Fitting a minibinder to the strands of Streptomyces MutT

A protein surface built largely of β-strands poses a mixed chemical problem. Its backbone offers hydrogen bonds that demand precise alignment, its nonpolar side chains need covering, and the polar groups among them need either water or a partner. The target here, an 8-oxo-dGTP pyrophosphatase called MutT from the NUDIX family, presented such a surface to a 70-residue minibinder. All structures and effects on binding below came from computation, not experiment.

Target sequence (possibly one domain of the protein): MARTEYYDDPAAPEPNSMVVAASAVVTDDEGRVLLQRRRDNDLWALPGGGMEMTDSLPGTAVREVKEETGLDVEITGLVGTYTDPRHVIAYSDGEVRRQFNVCFTARVVCGVAASGWRFGTEARRRAPPHGEDGAHTRGKL

Starting binder: QSALLELTRSFLVALIAVVRNLSEEQVKQMASKDDPDPDDDVVWVDLAPLQRFMEENADDPDLKEALKQQ

The two are predicted to dock like this:
């Protein structure tokens, strides 16, 4: 599904959808921050995506981080919300989305990472390249 | 330390607003030297260079407008 982001752009189509989403600032114990380049539009973002009917908001952030990066994380705090009406996302099926995004802080979970690290620096220095799939981009930030 | 977390909060609010404006070259320059593949779609970046990027762009009109919308 093709996705176009508009930011303060007079060519943006009129929104017709509102989606609740969560994102996370994922840190490790070295103070590093995890960023993701989205394959659907090549923009950099924090990991995150749309809340599903069975999610809580913190659960959305944890699930999306796991799906996107392979890392298990725990939520450590709340950063804030992102509700900018000038940020509009259009999909090729005609959905023109606004987002109510809630952003959390998160840390990599000790001792449960794929590599067995207690506090996460080794486990996901690098997400597996084979786990990402554009088919799931609709629920992502 | 709590003081580091508080500084990170202000910084993180700004980061949410402008992360999409980062270029691939900027992210490569920020990538941790320990990241085994900084050309990947998922990259660990060091906090210090990310903080410098945010400070150097603090007067960007698009950043200022985005922060007003938060």
């Amino acid at each position: 599904m093709a996705r176009t982001e508009y930011y303060d752009d007079p060519a943006a189509p009129e929104p017709n959808s509102m989606v609740v989403a969560a994102s996370a600032v994922v840190t490790d114990d070295e103070g590093r921050v995890l960023l993701q380049r989205r394959r659907d539009n090549d923009l950099w973002a924090l990991p995150g995506g749309g809340m599903e009917m069975t999610d809580s908001l913190p659960g959305t952030a944890v699930r999306e981080v796991k799906e996107e990066t392979g890392l298990d994380v725990e939520i450590t705090g709340l950063v804030g919300t992102y509700t900018d009406p000038r940020h509009v996302i259009a999909y090729s099926d005609g959905e023109v989305r606004r987002q109510f995004n809630v952003c959390f802080t998160a840390r990599v979970v000790c001792g449960v990472a794929a590599s067995g690290w207690r506090f996460g620096t080794e486990a996901r220095r690098r997400a597996p390249p084979h786990g990402e799939d554009g088919a799931h981009t609709r629920g992502k930030l | 330390q709590s003081a580091l977390l508080e500084l990170t909060r202000s910084f993180l609010v700004a980061l949410i607003a402008v992360v999409r404006n980062l270029s691939e070259e900027q992210v490569k320059q920020m990538a941790s030297k320990d990241d085994p593949d900084p050309d990947d779609d998922v990259v660990w970046v060091d906090l210090a260079p990310l903080q410098r990027f945010m400070e150097e762009n603090a007067d960007d009109p698009d950043l200022k407008e985005a922060l007003k919308q938060q």

In the starting model, binder residues D41, V43 and V45 paired backbone to backbone with target R37, L35 and V33, while the binder's first helix lay across target V25, V79 and Y82. Both chains had a W44, so each is identified by its owner. Every substitution was in the binder, and each design was built on and compared with the reference, meaning the best design up to that point.

Design 1 carried L22V, W44V and D46E. The predicted outcome was a large loss of affinity. Binder W44 had rested against a broad target patch including V26, V33, L34 and L71, and binder L22 had touched the target's W44. The variant could not be placed reliably, so its contacts were unknown. Valine offers far less surface than tryptophan, a plausible but unisolated cause.

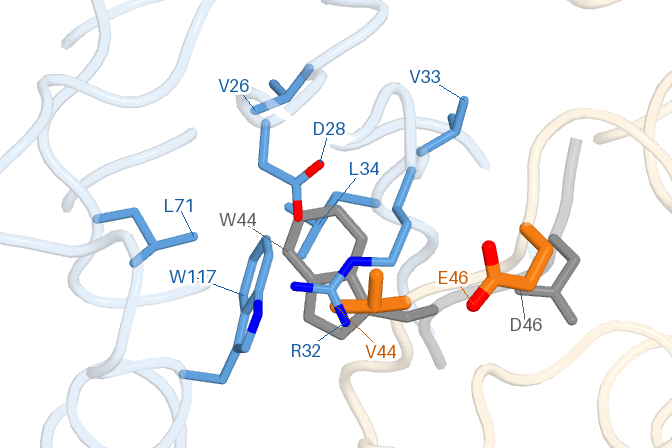
W44V and D46E near target V26, R32, V33 and L34, with old side chains gray, new ones orange and target residues blue. Throughout, dashed lines are the polar contacts of just the one model drawn; the text counts only contacts that most of the models share.

Design 2 combined V19I, V45L and L47F, which, per the model, probably impaired recognition of the target. Binder I19 kept target A45 but traded target W44 for L35 and L46. Binder L45 retained its backbone bond to target V33 while losing the side-chain contact, and F47 only grazed target G31. The first helix also lost contact with target Y7 and V25, suggesting that the added bulk disturbed its seating.

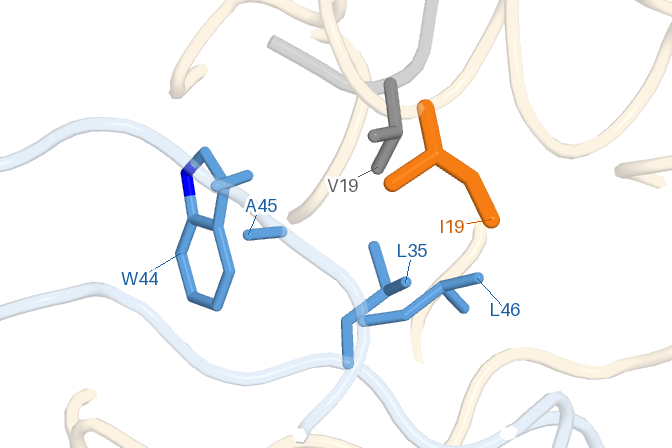
V19I beside target L35, W44, A45 and L46.

Design 3 introduced V19M, V42I and Q69M, together a predicted setback for binding. Binder V19 had met target W44 and A45, but methionine found no lasting partner. Binder I42 kept target L34 and T69, and M69 settled against target D84 and P85. The binder shifted, and its R9 lost a hydrogen bond to the backbone of target V79. As in design 2, a larger residue at 19 seemed to fit less well.

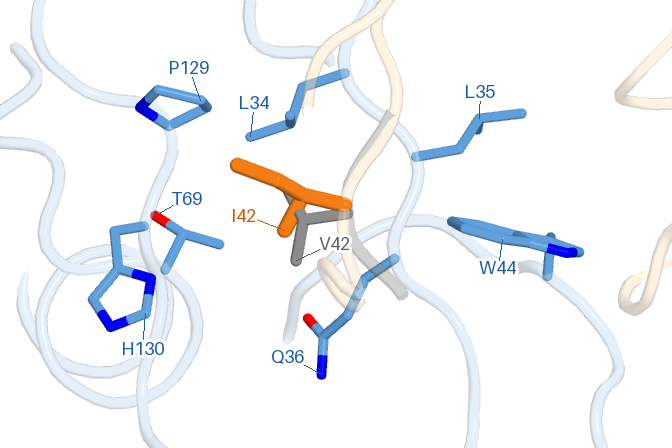
V42I with target L34, L35, Q36 and T69.

Design 4, carrying R20K, E24A and V27I, showed a large loss of predicted affinity compared with the reference. Binder R20 had lain against target Y7, where a flat guanidinium group can suit an aromatic ring, whereas lysine merely brushed target L43 and W44. Binder A24 hardly engaged the target, and I27 still met target W44. Binder V45 and L50 both lost side-chain contact with target V33, so the disruption extended beyond the substituted positions.

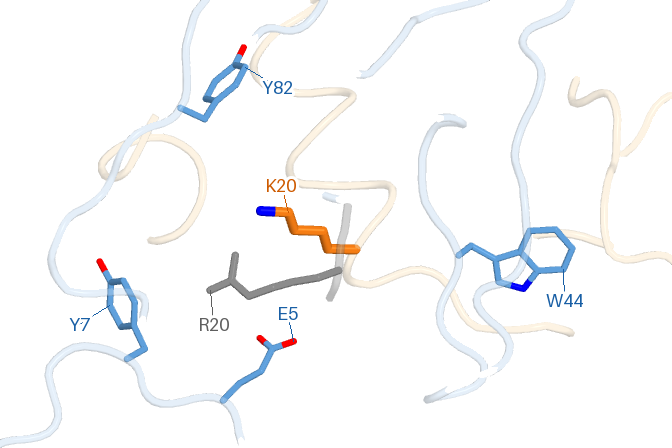
R20K near target Y7, W44 and Y82.

In design 5, I16L, W44Y and L50I appeared strongly detrimental to modelled binding. Binder I16 had covered target V79, Y82 and C103, and binder L50 had met target V33. No dependable arrangement of the complex emerged. Tyrosine may have been a poor substitute for the broader indole of binder W44, though either accompanying change could also have contributed.

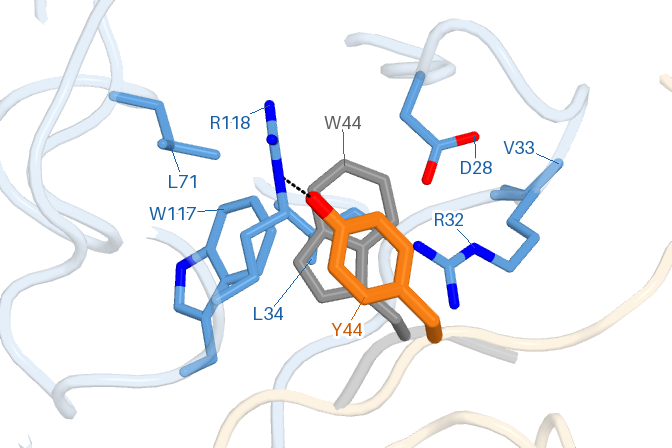
W44Y among target D28, R32, V33, L34 and L71.

Design 6 examined L12Y, E24D and D35N, and the result was a predicted gain over the reference. Binder Y12 kept the leucine's contacts with target V25 and V79 and extended to T105. Binder E24 had only skimmed target R37 and W44, but the shorter aspartate formed a salt bridge with the arginine and a hydrogen bond with the tryptophan. Binder N35 had no stable partner. The wider ring and better-placed carboxylate were both plausible contributors. All three substitutions were carried forward into the new reference.

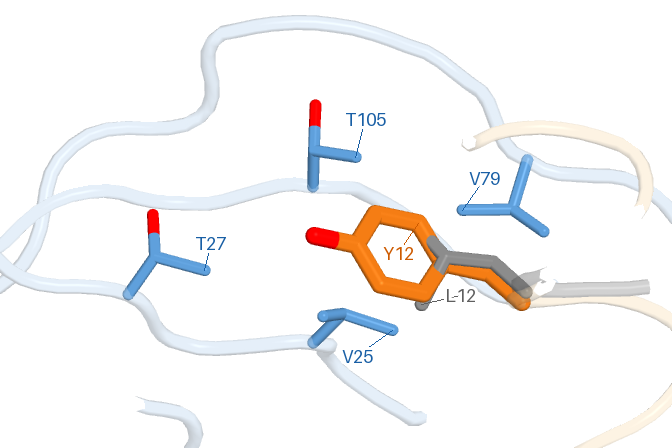
L12Y against target V25, T27, V79 and T105.

Design 7 carried D24N, V27N and D41R. Here the prediction was a steep fall in affinity, and the complex could not be modelled with confidence. Binder D24 had formed a salt bridge with target R37, and binder D41 with both R37 and R39. Neutralizing one acid and reversing the other probably made this positive region inhospitable. V27N also put a polar amide where valine had touched target W44.

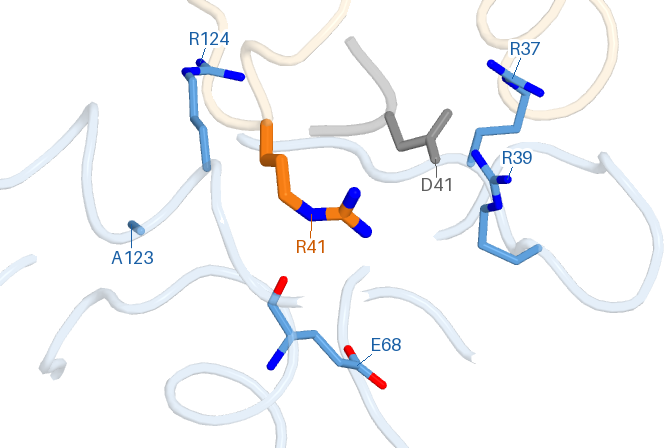
D41R laid onto the earlier design's pose, near target R37, R39 and E68.

Design 8 paired V42A with L50V, and the model indicated that recognition probably suffered. Binder V42 had nestled against target L34 and T69, while alanine made only glancing contacts. Binder V50 no longer reached target V33 as leucine had. Both substitutions removed nonpolar surface, and a new hydrogen bond from binder Q69 to target D84 apparently did not compensate.

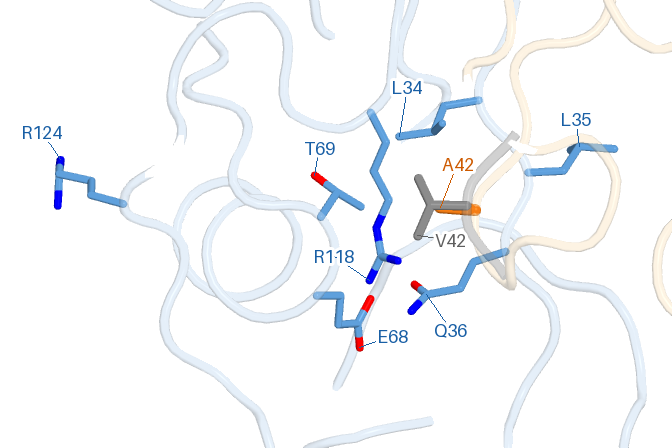
V42A near target L34, L35, Q36 and T69.

Design 9 brought in W44S and Q69R, a major setback for predicted binding. Binder S44 kept target R32 and touched W117 and F119, but gave up the rest of the tryptophan's patch, including V26, V33, L34 and L71. Binder R69 reached target Y7 as the binder changed position. A small hydroxyl side chain could hardly cover that nonpolar surface, making W44S the likelier cause.

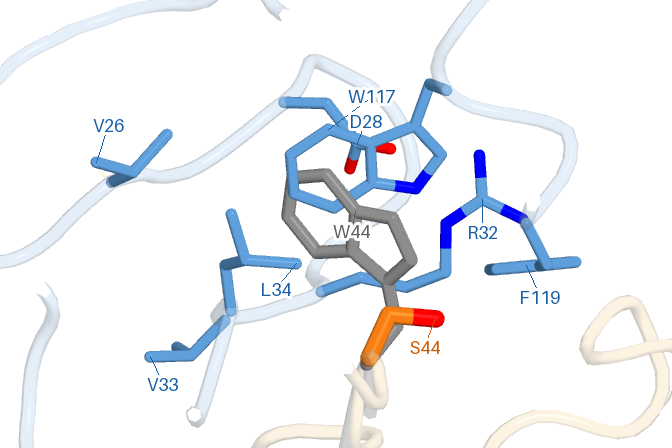
W44S with target V26, R32, L34, W117 and F119.

Relative to the reference, design 10, with Y12H, L22A and V42Q, showed lower predicted affinity. Binder H12 kept target V79 but exchanged V25 and T105 for T81 and C103, and binder A22 scarcely reached target W44. Binder Q42 hydrogen-bonded to the backbone of target E68 but left L34. The binder moved, bringing its D62 near the like charge of target D8. The new hydrogen bond seemed insufficient to repay these costs.

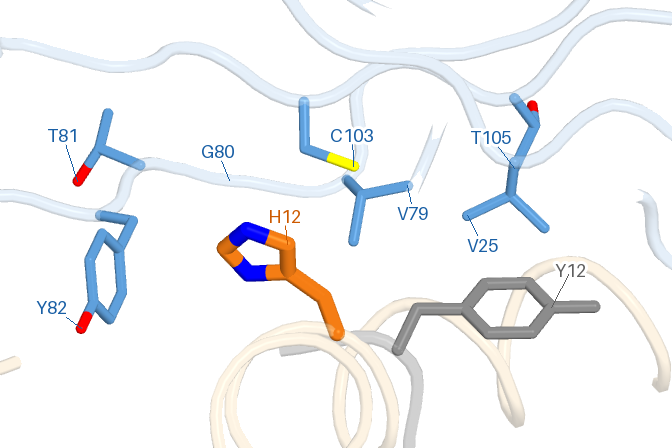
Y12H near target V25, V79, T81, C103 and T105.

In design 11, R9W, S23M and W44M appeared highly damaging to computed binding. Binder W9 touched target V79 and G80 but lacked the arginine's hydrogen bond to the V79 backbone, while position 23 remained marginal. In the shifted complex, binder M44 retained target V33 and L34 but lost V26, L71 and V108. This suggested that a flexible nonpolar chain could not replace a broad, rigid ring.

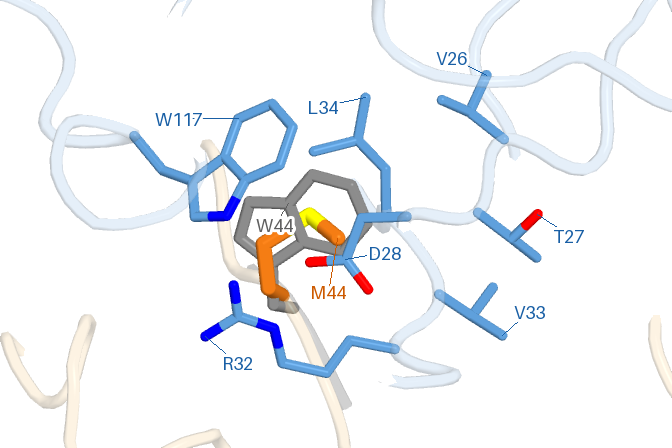
W44M among target V26, D28, R32, V33 and L34.

Design 12 tested Y12L, D41N and V42L, and predicted binding fell below that of the reference. Returning binder position 12 to leucine gave up target T105. Binder N41 kept the backbone bond to target R37 but, being neutral, lost the salt bridges to R37 and R39. Binder L42 exchanged target L34 for Q36. Each change removed something, so their shares of the loss could not be separated.

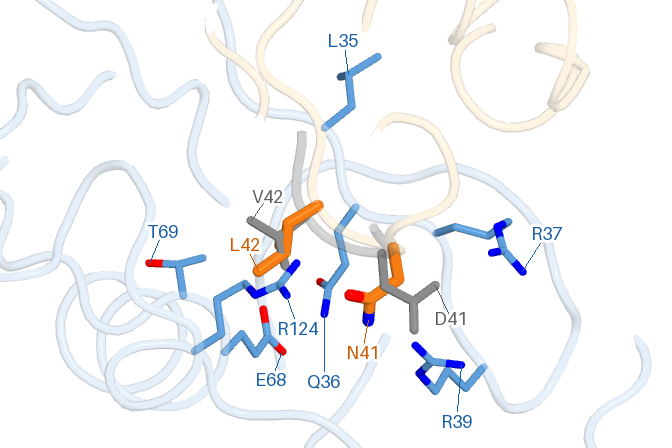
V42L and D41N near target Q36, R37, R39 and T69.

Design 13 carried V19F, V27I and V43T, and the predicted outcome was weaker affinity. Binder I27 and T43 both still met target W44, and T43 preserved the backbone pairing with target L35. Binder F19, however, held no consistent contact. The binder was displaced, with its Y12 leaving target V25 and its L22 leaving target W44. This again suggested limited room at position 19.

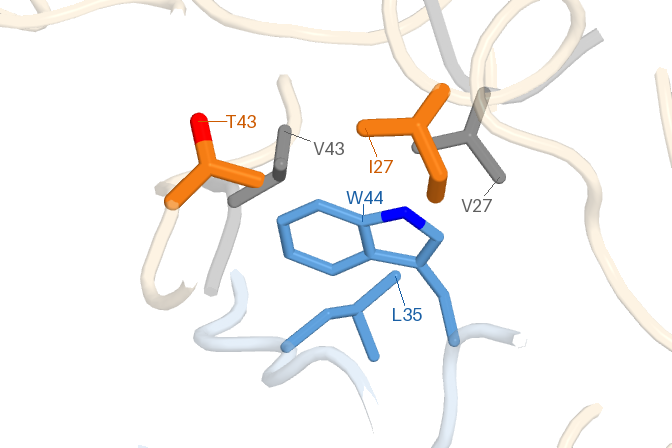
V43T and V27I beside target L35 and W44.

Design 14 combined S23A and W44H, which the model suggested would severely impair recognition. No trustworthy complex was obtained. Binder S23 had made only faint contact with target W44, so the loss of the binder's tryptophan was the more probable explanation. Histidine is aromatic, but smaller and more polar, and presumably covered the patch around target V26 and L34 poorly.

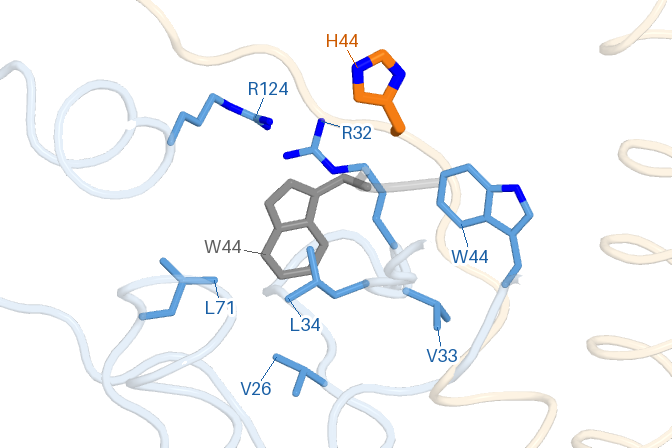
W44H laid onto the earlier design's pose, near target V26, V33, L34 and L71.

Design 15 introduced I16E and D59N, a predicted improvement for binding. Binder E16 preserved the isoleucine's contacts with target Y82 and C103, added L46, and hydrogen-bonded to target S23 and N101. Glutamate's methylene groups can lie against nonpolar neighbors while its carboxylate reaches polar ones, which appeared to suit this mixed site. Binder V13 also gained a backbone hydrogen bond to target Y82. Position 59 had no lasting contact before or after, so I16E was the likelier source of the gain, though it was not tested alone. Both substitutions entered the new reference.

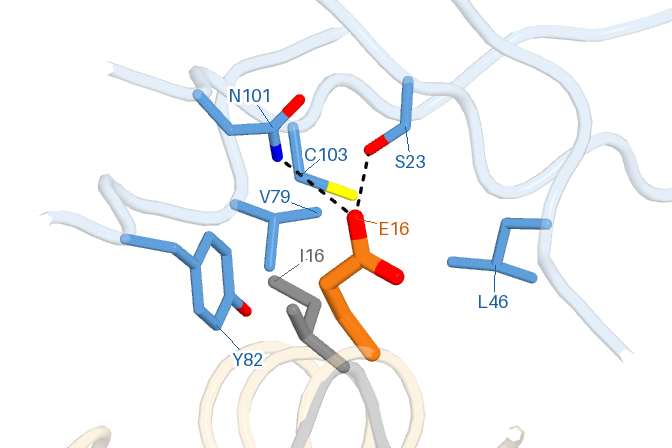
I16E among target S23, L46, Y82, N101 and C103.

Design 16, carrying R20S and D41N, showed much lower predicted affinity than the reference. Binder S20 kept a backbone bond to target W44 and touched L43, but lost the arginine's hydrogen bond and close contact with target Y7. Binder N41 hydrogen-bonded to target R37 yet forfeited the salt bridges. The binder shifted and its Y12 left target V25 and T105, suggesting that the lost interactions had helped hold the first helix in place.

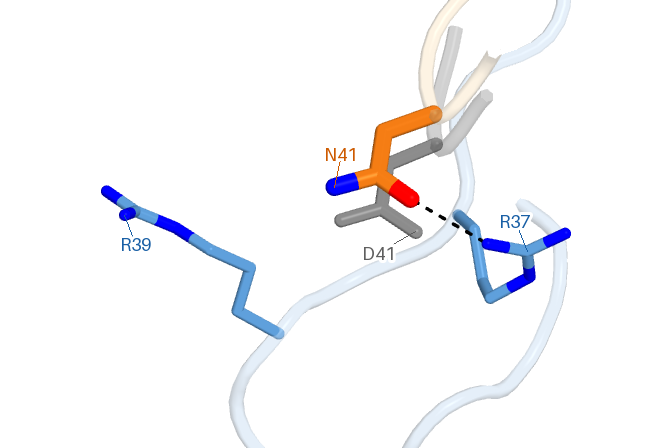
D41N beside target R37 and R39.

The best design overall was design 15, which retained L12Y, I16E, E24D, D35N and D59N. Its interface was modelled with confidence, and its predicted binding was far better than that of the starting binder.

Final binder: QSALLELTRSFYVALEAVVRNLSDEQVKQMASKDNPDPDDDVVWVDLAPLQRFMEENANDPDLKEALKQQ

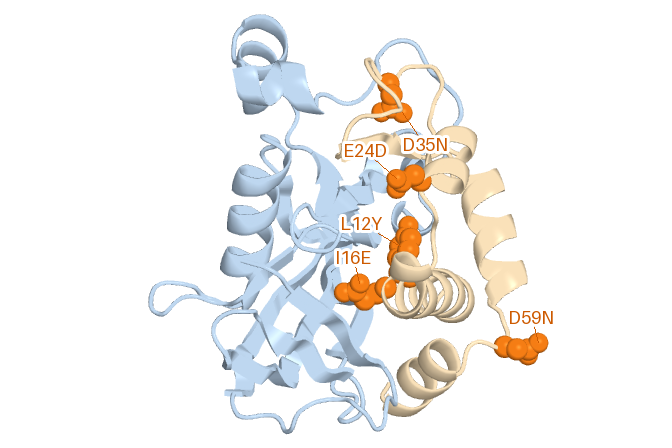
The whole final complex, with the target pale blue, the binder pale orange and side chains that differ from the start as orange spheres.

Because substitutions always came in groups, the preferences at individual positions remained inferences. The predictions favored a binder strand paired with target V33, L35 and R37, bearing tryptophan at 44 over the patch around target V26 and L34, with compact valines at 42 and 45. They favored aspartates at binder 24 and 41 facing the target's arginines, and nonpolar L22, V27 and V43 around target W44. Along the first helix, they favored tyrosine at 12 over target V25, V79 and T105, glutamate at 16 reaching target S23 and N101, valine at 19, and arginine at 20 against target Y7. They argued against extra bulk at binder 19, smaller or more polar residues at 42, loss of negative charge at 41 and, above all, replacing the binder's W44, which accompanied a large predicted loss every time it was tried.